Mutations in an antibody Fv designed against a DUF411 domain-containing protein

Target sequence: MINKYLKIAVVMLLSPAFANANEHNHADNHDVTPLELIVYKTPTCGCCKKWITHIEDKGIVAHSKDFRNIGNIKTKYGIKPNYRSCHTAVSRNGFAFEGHIPAKFIQQFLSEEHPNAIGLSVPAMPVGSPGMEVDDRFMPYNVLILFKDGTSKVYAKVKTYEEQF

Starting Fv: VH: QVQLVQSGAEVKKPGASVKVSCKASGYTFFALLLHWVRQAPGQRLEWMGWIELFEGKTKYSQKFQGRVTITRDTSASTAYMELSSLRSEDTAVYYCAGRPHIEGDSSGFEYWGQGTLVTVSS VL: DIQMTQSPSTLSASVGDRVTITCRASQSIEDYLAWYQQKPGKAPKLLIYDASTLQSGVPSRFSGSGSGTEFTLTISSLQPDDFATYYCQQLDELPYTFGQGTKVEIK

Folding the sequences together gives this model.
Amino acid sequence: MINKYLKIAVVMLLSPAFANANEHNHADNHDVTPLELIVYKTPTCGCCKKWITHIEDKGIVAHSKDFRNIGNIKTKYGIKPNYRSCHTAVSRNGFAFEGHIPAKFIQQFLSEEHPNAIGLSVPAMPVGSPGMEVDDRFMPYNVLILFKDGTSKVYAKVKTYEEQF
Amino acid sequence: QVQLVQSGAEVKKPGASVKVSCKASGYTFFALLLHWVRQAPGQRLEWMGWIELFEGKTKYSQKFQGRVTITRDTSASTAYMELSSLRSEDTAVYYCAGRPHIEGDSSGFEYWGQGTLVTVSS
Amino acid sequence: DIQMTQSPSTLSASVGDRVTITCRASQSIEDYLAWYQQKPGKAPKLLIYDASTLQSGVPSRFSGSGSGTEFTLTISSLQPDDFATYYCQQLDELPYTFGQGTKVEIK
Repeated sequence: MINKYLKIAVVMLLSPAFANANEHNHADNHDVTPLELIVYKTPTCGCCKKWITHIEDKGIVAHSKDFRNIGNIKTKYGIKPNYRSCHTAVSRNGFAFEGHIPAKFIQQFLSEEHPNAIGLSVPAMPVGSPGMEVDDRFMPYNVLILFKDGTSKVYAKVKTYEEQF
Repeated sequence: QVQLVQSGAEVKKPGASVKVSCKASGYTFFALLLHWVRQAPGQRLEWMGWIELFEGKTKYSQKFQGRVTITRDTSASTAYMELSSLRSEDTAVYYCAGRPHIEGDSSGFEYWGQGTLVTVSS
Repeated sequence: DIQMTQSPSTLSASVGDRVTITCRASQSIEDYLAWYQQKPGKAPKLLIYDASTLQSGVPSRFSGSGSGTEFTLTISSLQPDDFATYYCQQLDELPYTFGQGTKVEIK
């Protein structure tokens, strides 16, 4: 029970090794300090790996941690069963990002102040969400904001594939 | 909610092959780790192998290695289990079963097909 | 292969009885254990996973306990719907082996 989840308890929050943008030609760069996430997933989750590729393509640094069961991590961050997906990403300041969330919404959320939020969730694995692409299929879905009091509301509606980018 | 619907019963002769299908309804097909399990009359359940349906990776029980092949057709939301070189001992009900990757790979099988009886007789 | 041994093989009980079924693994499987209920002609139904976590929709009279090599399924007050065969399964190492089953019969 607890022993399999205790193997995943140590999170080293490391600052990325990172060239200072000010040492170069003084060009404006929107991502001087990259966002980092620790991504908890199972070893066999192919869609999780593809989601990681998506967020990395958008400039997020992902540190994956593979565990056979990650239910304790979801419980630790207060993610109730009806909001759960196949992976859980956690920011340095303790927000949780559950499931196949488009990177832009993670970046947007972290640029805002949300004193009562747990984070964001895309429950389940909607076909066509980032990392869940299957041919030209797309299932419209909502990105939910989750609050510490157990409530949620719609953060963004994703009606088309293109709205994810 | 996932539903798994299997192909119908089959009667085979020793030495033949059988291919059992398992069609998933709903949008969660690609999130499944799908297992194949059989049960001979009056006997315990026996795990045969799994397929991870998004990328198609497989693992087989050593007992069935070389005789079992598990595949999927993503366009049809269907997995297949083929067992070759059939013997009378292969008479059993064959199940597909799975759980989404939500909490872990080893959390037991939440969804089960209805079962497919395969009878091998001379 | 990890051998899973259930006891008893058959158990006679009455409605309202407390029923206890045990499952022993031939080596430690930590808590990678599931319990299933199976009725004749039907697929197994998941009751308990991770040794003690109740599957959604399963009545609270079912509970699981144990870790390592010894596990228990308990039905606190047997109901008419609970007369069935029960299987444990380890999910620690391939192949994922099942116990031989425990048939719970009406007394």

The site on this DUF411 domain-containing protein is mostly loops: T42 to C45, R68 to I70, R84 to C86, and a largely nonpolar stretch that includes A124, M125, V127, M132 and V134. Helices contribute G46, C47, K49, K50, G71 and K74. In the starting Fv, CDR-H1 lies on the nonpolar stretch and CDR-H2 against target T44 to K50. CDR-H3 reaches target T44, N69 and R84, while VL meets target K4 and R68.

Antibody residues are marked VH or VL and numbered sequentially along each chain, without an antibody numbering scheme. Each step is compared with the baseline, the best design so far. All structures and binding effects here are computed, and none is measured.

Step 1. VH E52H with VL Y32W is predicted to be very harmful. In the baseline, VH E52 only grazes target T44 and G46, while VL Y32 rests against target K4 and R68. The mutant has no reliable pose, so its contacts are unknown. Either new ring might crowd the interface, but their effects cannot be separated.

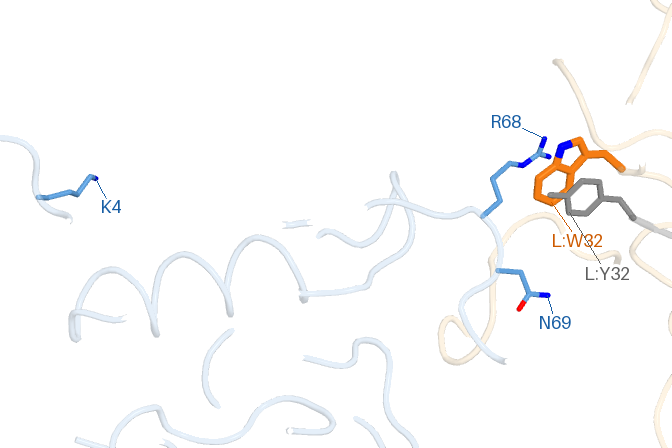
VL Y32W near target K4, R68 and N69, with the old side chain gray, the new one orange and target residues blue. Throughout, dashed lines are the polar contacts of just the one model drawn; the discussion ignores those that don't recur across predictions.

Step 2. VH F30I is expected to hurt. The CDR-H1 phenylalanine lies against target V134, and with isoleucine the complex is no longer modelled with confidence. Both side chains are nonpolar, which suggests that this spot needs the reach or flat face of the ring as well.

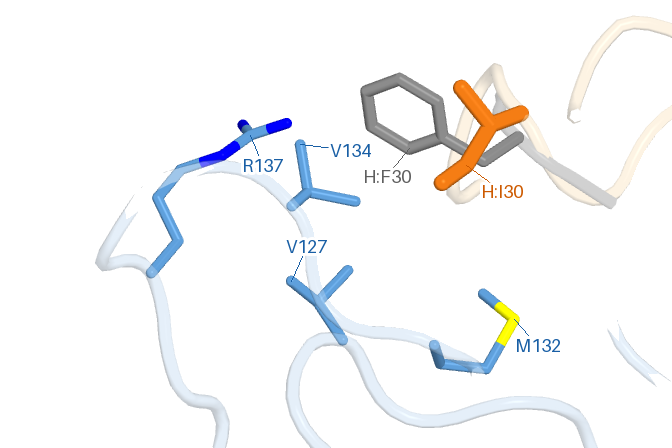
VH F30I beside target V127, M132, V134 and R137.

Step 3. VH F54L with VH D105E is predicted to be harmless, and the baseline stays. VH F54 covers target G46, C47, K50 and M132; leucine keeps only C47, though VH E55 now leans on K50. VH E105 retains the aspartate's hydrogen bonds to target T44 and the R68 backbone, but not to T42. VH S107 also lets go of target N69. These losses may be minor or offset.

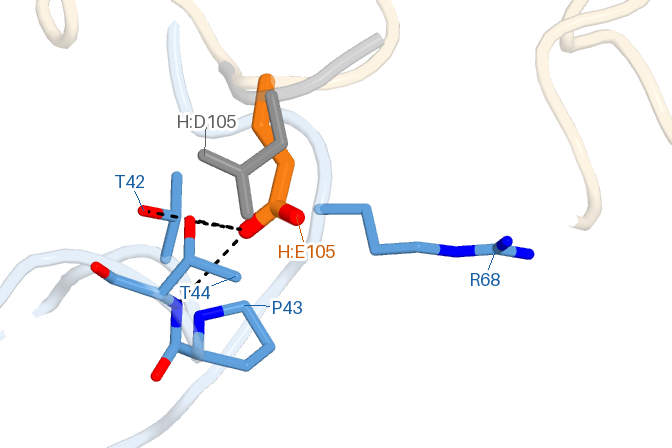
VH D105E with target T42, P43, T44 and R68.

Step 4. With VH G104P and VH S106N, predicted affinity decreases sharply. In CDR-H3, VH G104 sits lightly against target T42, R68 and N69, and VH S106 hydrogen-bonds to N69. No dependable pose emerges for the mutant. Proline restricts a backbone that glycine leaves flexible and could distort the loop, although the asparagine may also contribute.

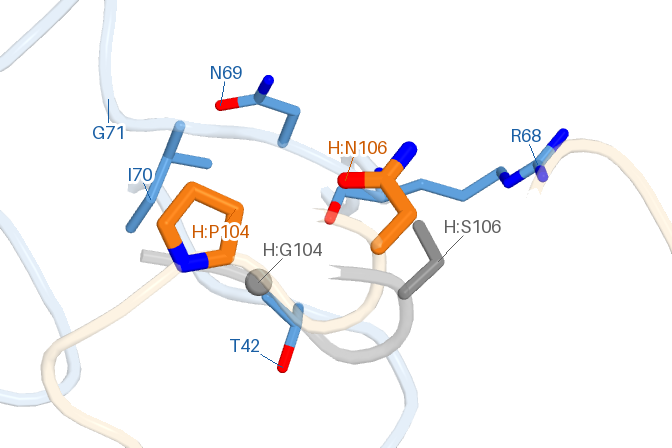
VH G104P and S106N near target T42 and R68 to G71.

Step 5. VH E103H leaves predicted affinity about level and is not kept. The glutamate has a salt bridge to target R84 and a backbone hydrogen bond to I70, whereas histidine only brushes N69. VH I102 picks up target C86, and VH S107 loses its bond to N69. The salt bridge appears dispensable, perhaps because pairing the charges barely repays the cost of removing their water.

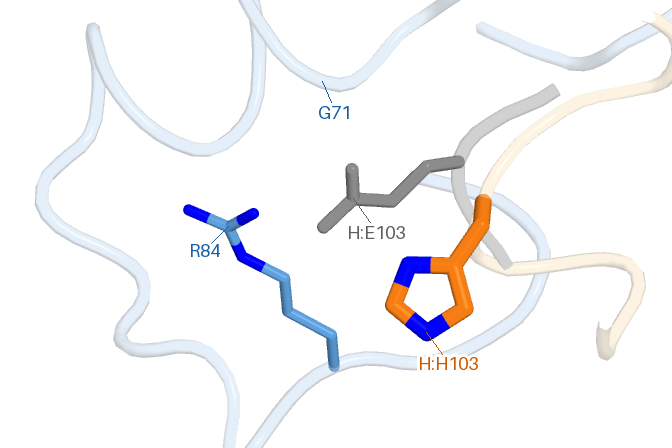
VH E103H with target G71 and R84.

Step 6. VL S52G is computed to be neutral, so serine remains. Neither residue makes a lasting target contact from this CDR-L2 position, which fits the lack of effect.

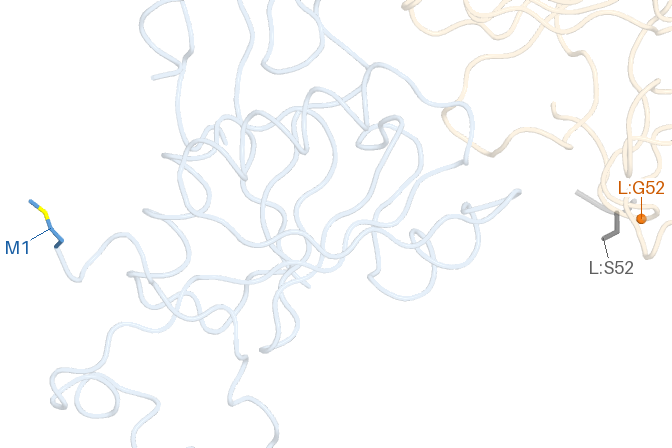
VL S52G with target M1.

Step 7. VH E103Q with VH S106A is expected to help, and both enter the baseline. Glutamine gives up the bonds to target R84 and I70 and only skims N69. Alanine trades the serine's hydrogen bond to N69 for packing against target R68. That arginine also gains a salt bridge from VH D105 and a hydrogen bond from VL Y96, while VH D105 loosens on target T42 and T44. A better enclosure of R68 may explain the gain, but neither mutation is tested alone.

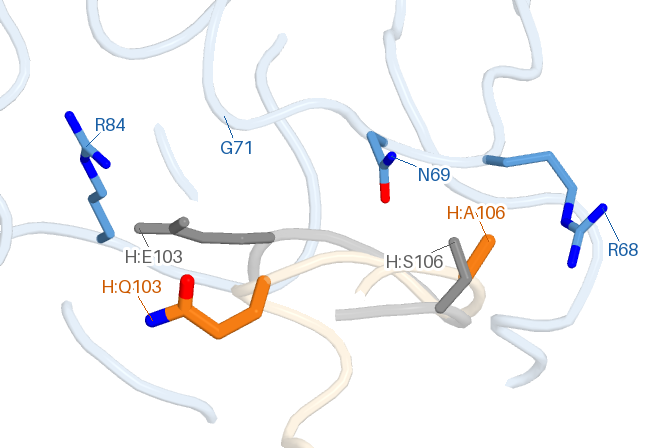
VH E103Q and S106A among target R68, N69, G71 and R84.

Step 8. VH I102Y with VL Y96R is computed to be unfavorable. Isoleucine packs against target R84, S85 and M125; tyrosine leaves R84 and adds C86 and A124. VL R96 loses the tyrosine's hydrogen bond to target R68 and places a positive charge nearby. VH D105 and A106 also release R68, although VL D92 forms a salt bridge to it and VH D105 returns to target T42. Disruption around the arginine plausibly outweighs the new packing.

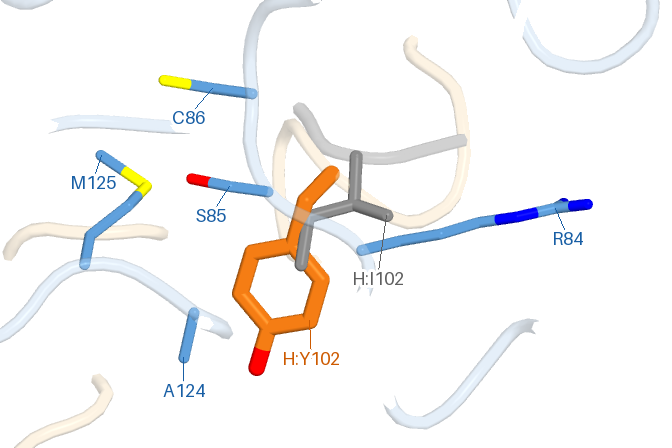
VH I102Y against target R84, S85, C86, A124 and M125.

Step 9. VH G104F with VL L91V is expected to hurt badly. The glycine lies close to target T42, R68 and N69, and the backbone of VL L91 hydrogen-bonds to R68. The mutant cannot be placed confidently. A phenyl ring may not fit at VH 104, or the branched valine may disturb CDR-L3.

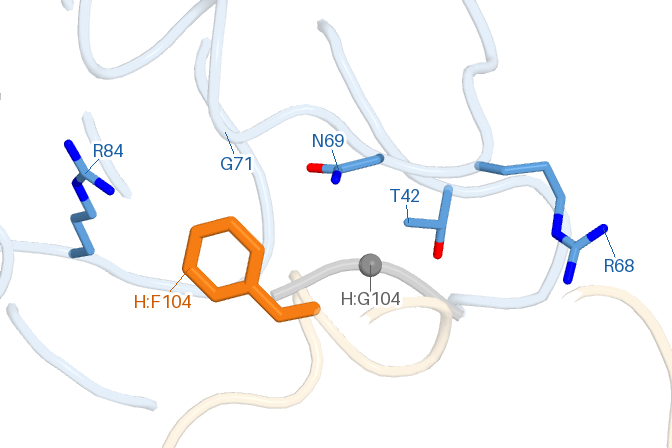
VH G104F near target T42, R68, N69, G71 and R84.

Step 10. Predicted affinity increases with VH F54I, which joins the baseline. Isoleucine keeps the ring's packing on target K50 and M132 but loses C47. Elsewhere, VH T74 gains a hydrogen bond to target D135, and VH D105 settles back onto target T42 and T44. The benefit may come from a small shift of the whole Fv, since the local contacts do not explain it.

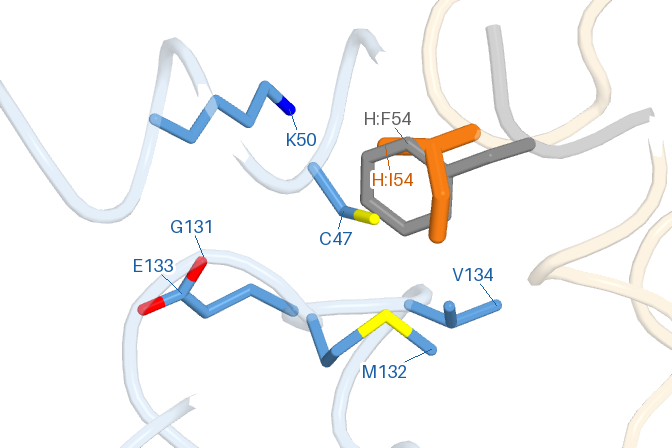
VH F54I with target C47, K50 and G131 to V134.

Step 11. VH I54F, E55D and I102S together are predicted to be helpful and become the baseline. The restored phenylalanine adds target G46 and C47 to K50 and M132. The shorter VH D55 loses the salt bridge to target K49 and scarcely reaches G46. VH S102 keeps target S85 but leaves R84. Meanwhile VH F30 gains target M132, the backbones of VH A106 and S107 bond to N69, and the VH T74 bond to D135 disappears. The Fv may seat better overall, but no single mutation can take the credit.

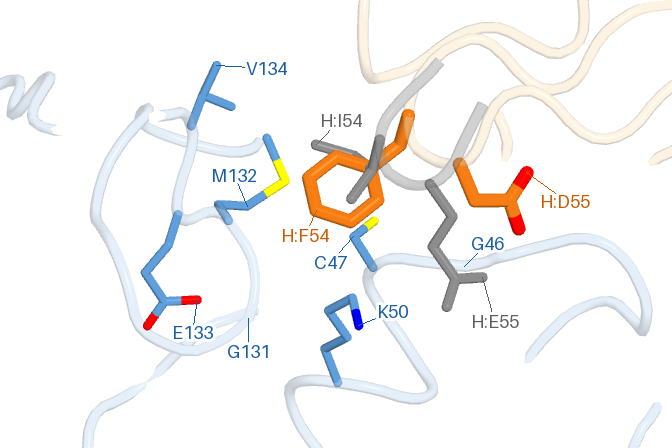
VH I54F and E55D near target G46, C47, K50 and M132.

Step 12. VH F54Q with VL D50E is computed to be strongly unfavorable. The baseline has VH F54 over target G46, C47, K50 and M132, and VL D50 hydrogen-bonded to N69. The mutant's pose is uncertain. Polar glutamine probably suits that surface less than phenylalanine, leucine or isoleucine, but the longer acid in VL could be responsible too.

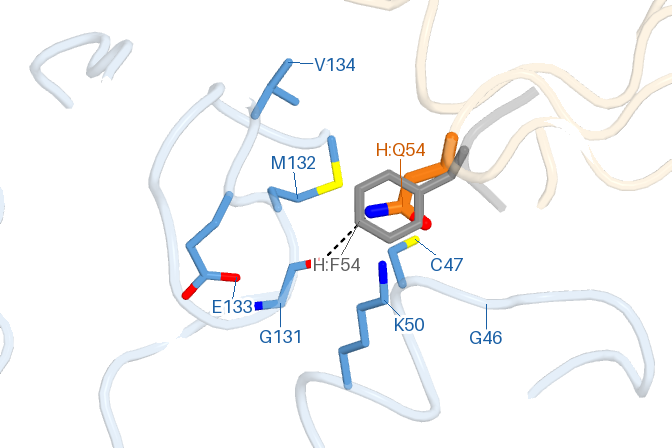
VH F54Q with target G46, C47, K50 and M132.

Step 13. For VH S102Y with VL Y96F, predicted affinity decreases greatly. Tyrosine extends the serine's contact with target S85 to A124 and M125, while VL F96 lacks the hydroxyl that bonded to R68. VH Y27, F30 and H101 lose target A124, M132 and T44, respectively. New contacts from VH F54 to target V134, VH H101 to M125 and VL D92 to R68 do not compensate. As in step 8, bulk at VH 102 coincides with loss of VL Y96, so either may be the cause.

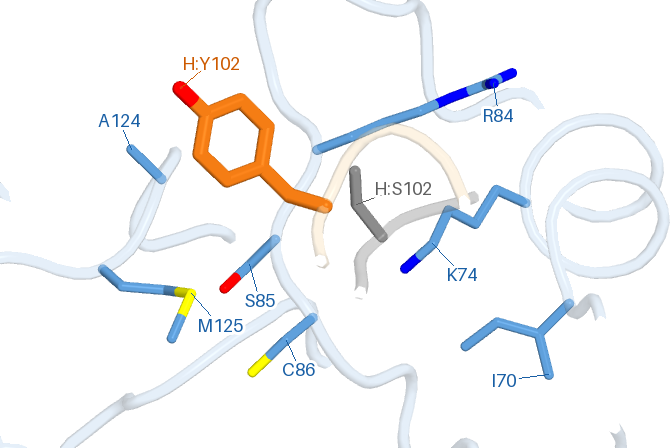
VH S102Y near target R84, S85, C86, A124 and M125.

Step 14. VH F30Q is predicted to be highly harmful. The ring packs on target V127, M132 and V134, whereas glutamine makes only glancing contact with M125, V127, M132 and R137. VH W50 and H101 come off target T44, and H101 off C45 too, although VH S102 gains target R84 and VH D105 a salt bridge to R68. Together with step 2, this suggests that the ring anchors the Fv on a hydrophobic patch.

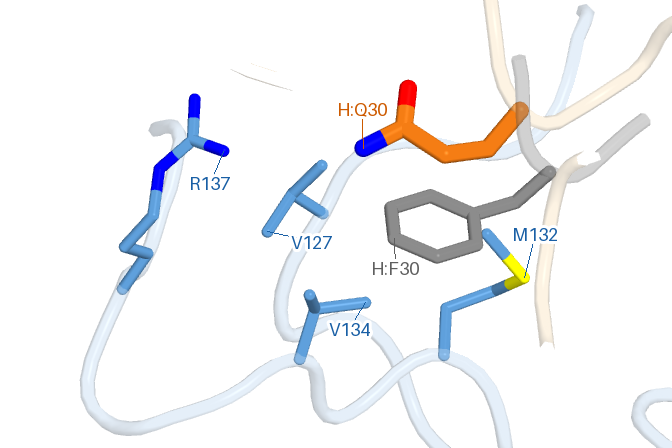
VH F30Q beside target V127, M132, V134 and R137.

Step 15. The combination of VH S102I, VH A106S and VL L91Y is expected to hurt severely. In the baseline, VH S102 touches target S85, VH A106 engages R68 and N69, and the VL L91 backbone bonds to R68. The mutant yields no trustworthy pose. Both VH mutations restore starting residues, so the bulky VL tyrosine is a natural suspect, though it is not isolated.

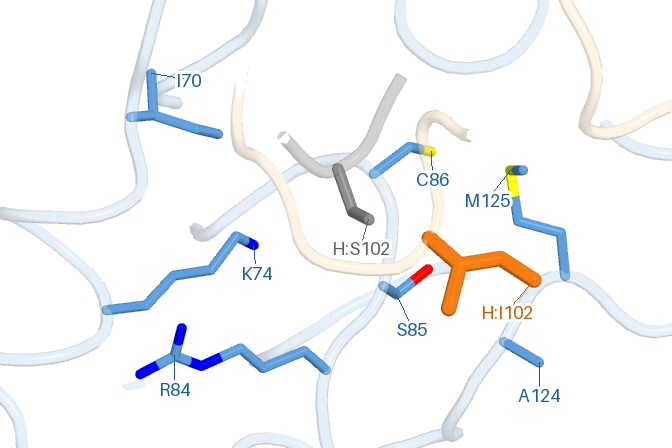
VH S102I near target I70, K74, R84, S85 and M125.

Step 16. VH R99V with VH E110K is computed to be favorable, and both are carried forward. These positions flank CDR-H3, and neither contacts the target steadily before or after. The only interface change is a lost hydrogen bond from VH S107 to target N69, so contacts do not account for the gain. An indirect effect on loop shape is possible.

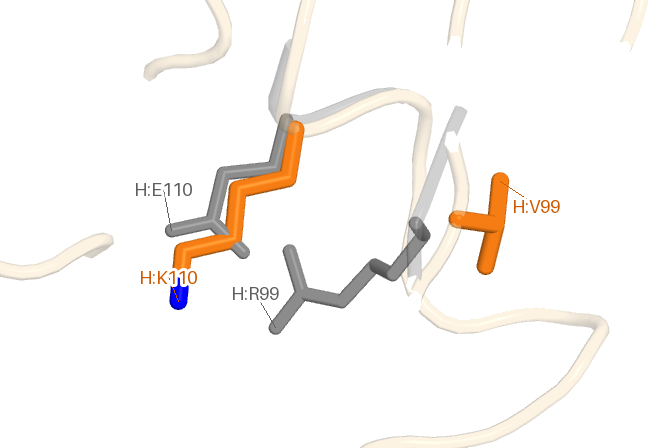
VH R99V and E110K, with the old binder laid onto the new pose and no target residue close enough to draw.

Step 17. VH F54Y is predicted to be harmless but brings no gain, and phenylalanine stays. Tyrosine keeps the packing on target C47, K50 and M132, loses G46, and hydrogen-bonds to the backbone of E133. The new bond may only balance the cost of taking the hydroxyl out of water.

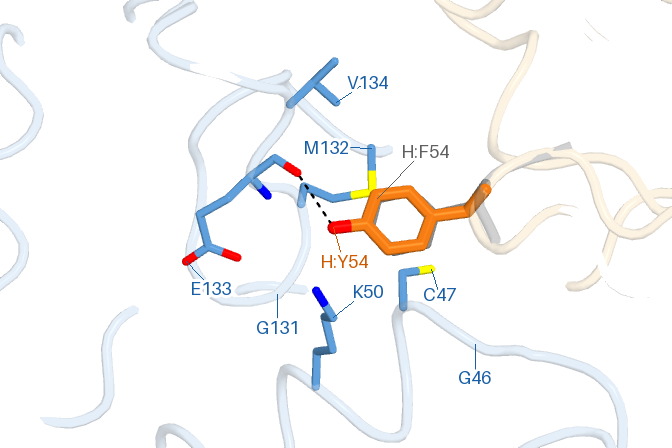
VH F54Y with target G46, C47, K50, M132 and E133.

The best design is the baseline from step 16, carrying VH E55D, R99V, I102S, E103Q, S106A and E110K with VL unchanged. Its modelled interface is confident, and it is predicted to bind far better than the starting Fv.

Final Fv: VH: QVQLVQSGAEVKKPGASVKVSCKASGYTFFALLLHWVRQAPGQRLEWMGWIELFDGKTKYSQKFQGRVTITRDTSASTAYMELSSLRSEDTAVYYCAGVPHSQGDASGFKYWGQGTLVTVSS VL: DIQMTQSPSTLSASVGDRVTITCRASQSIEDYLAWYQQKPGKAPKLLIYDASTLQSGVPSRFSGSGSGTEFTLTISSLQPDDFATYYCQQLDELPYTFGQGTKVEIK

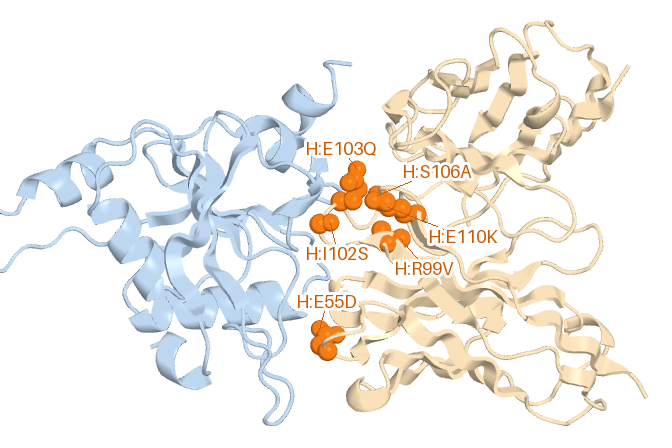
The final complex, with the target pale blue, the binder pale orange and side chains that differ from the start as orange spheres.

The predictions favor hydrophobic cover on either side of target M132. VH 30 does best as phenylalanine, lying on target V127, M132 and V134; both isoleucine and glutamine hurt. VH 54, facing target C47, K50 and M132, is more permissive and accepts aromatic or branched nonpolar side chains.

In the centre, VH W50, H101 and D105 gather on target T44, with D105 supplying a hydrogen bond. Target R68 is held by packing from VH A106 and VL Y32, by backbone bonds from VH D105, VL L91 and VL D92, and by the VL Y96 hydroxyl. VL D50 and the CDR-H3 backbone bond to target N69 through G71. The favored design has small residues at VH 102, 104 and 106 and does without the starting salt bridges to target K49 and R84. It also has valine at VH 99 and lysine at VH 110, a pair whose benefit remains unexplained.

The predictions argue against replacing VH F30. With less certainty, because these mutations came in combination, they also discourage glutamine at VH 54, tyrosine at VH 102, proline or bulk at VH 104, and changes to VL Y32, L91 or Y96 around target R68.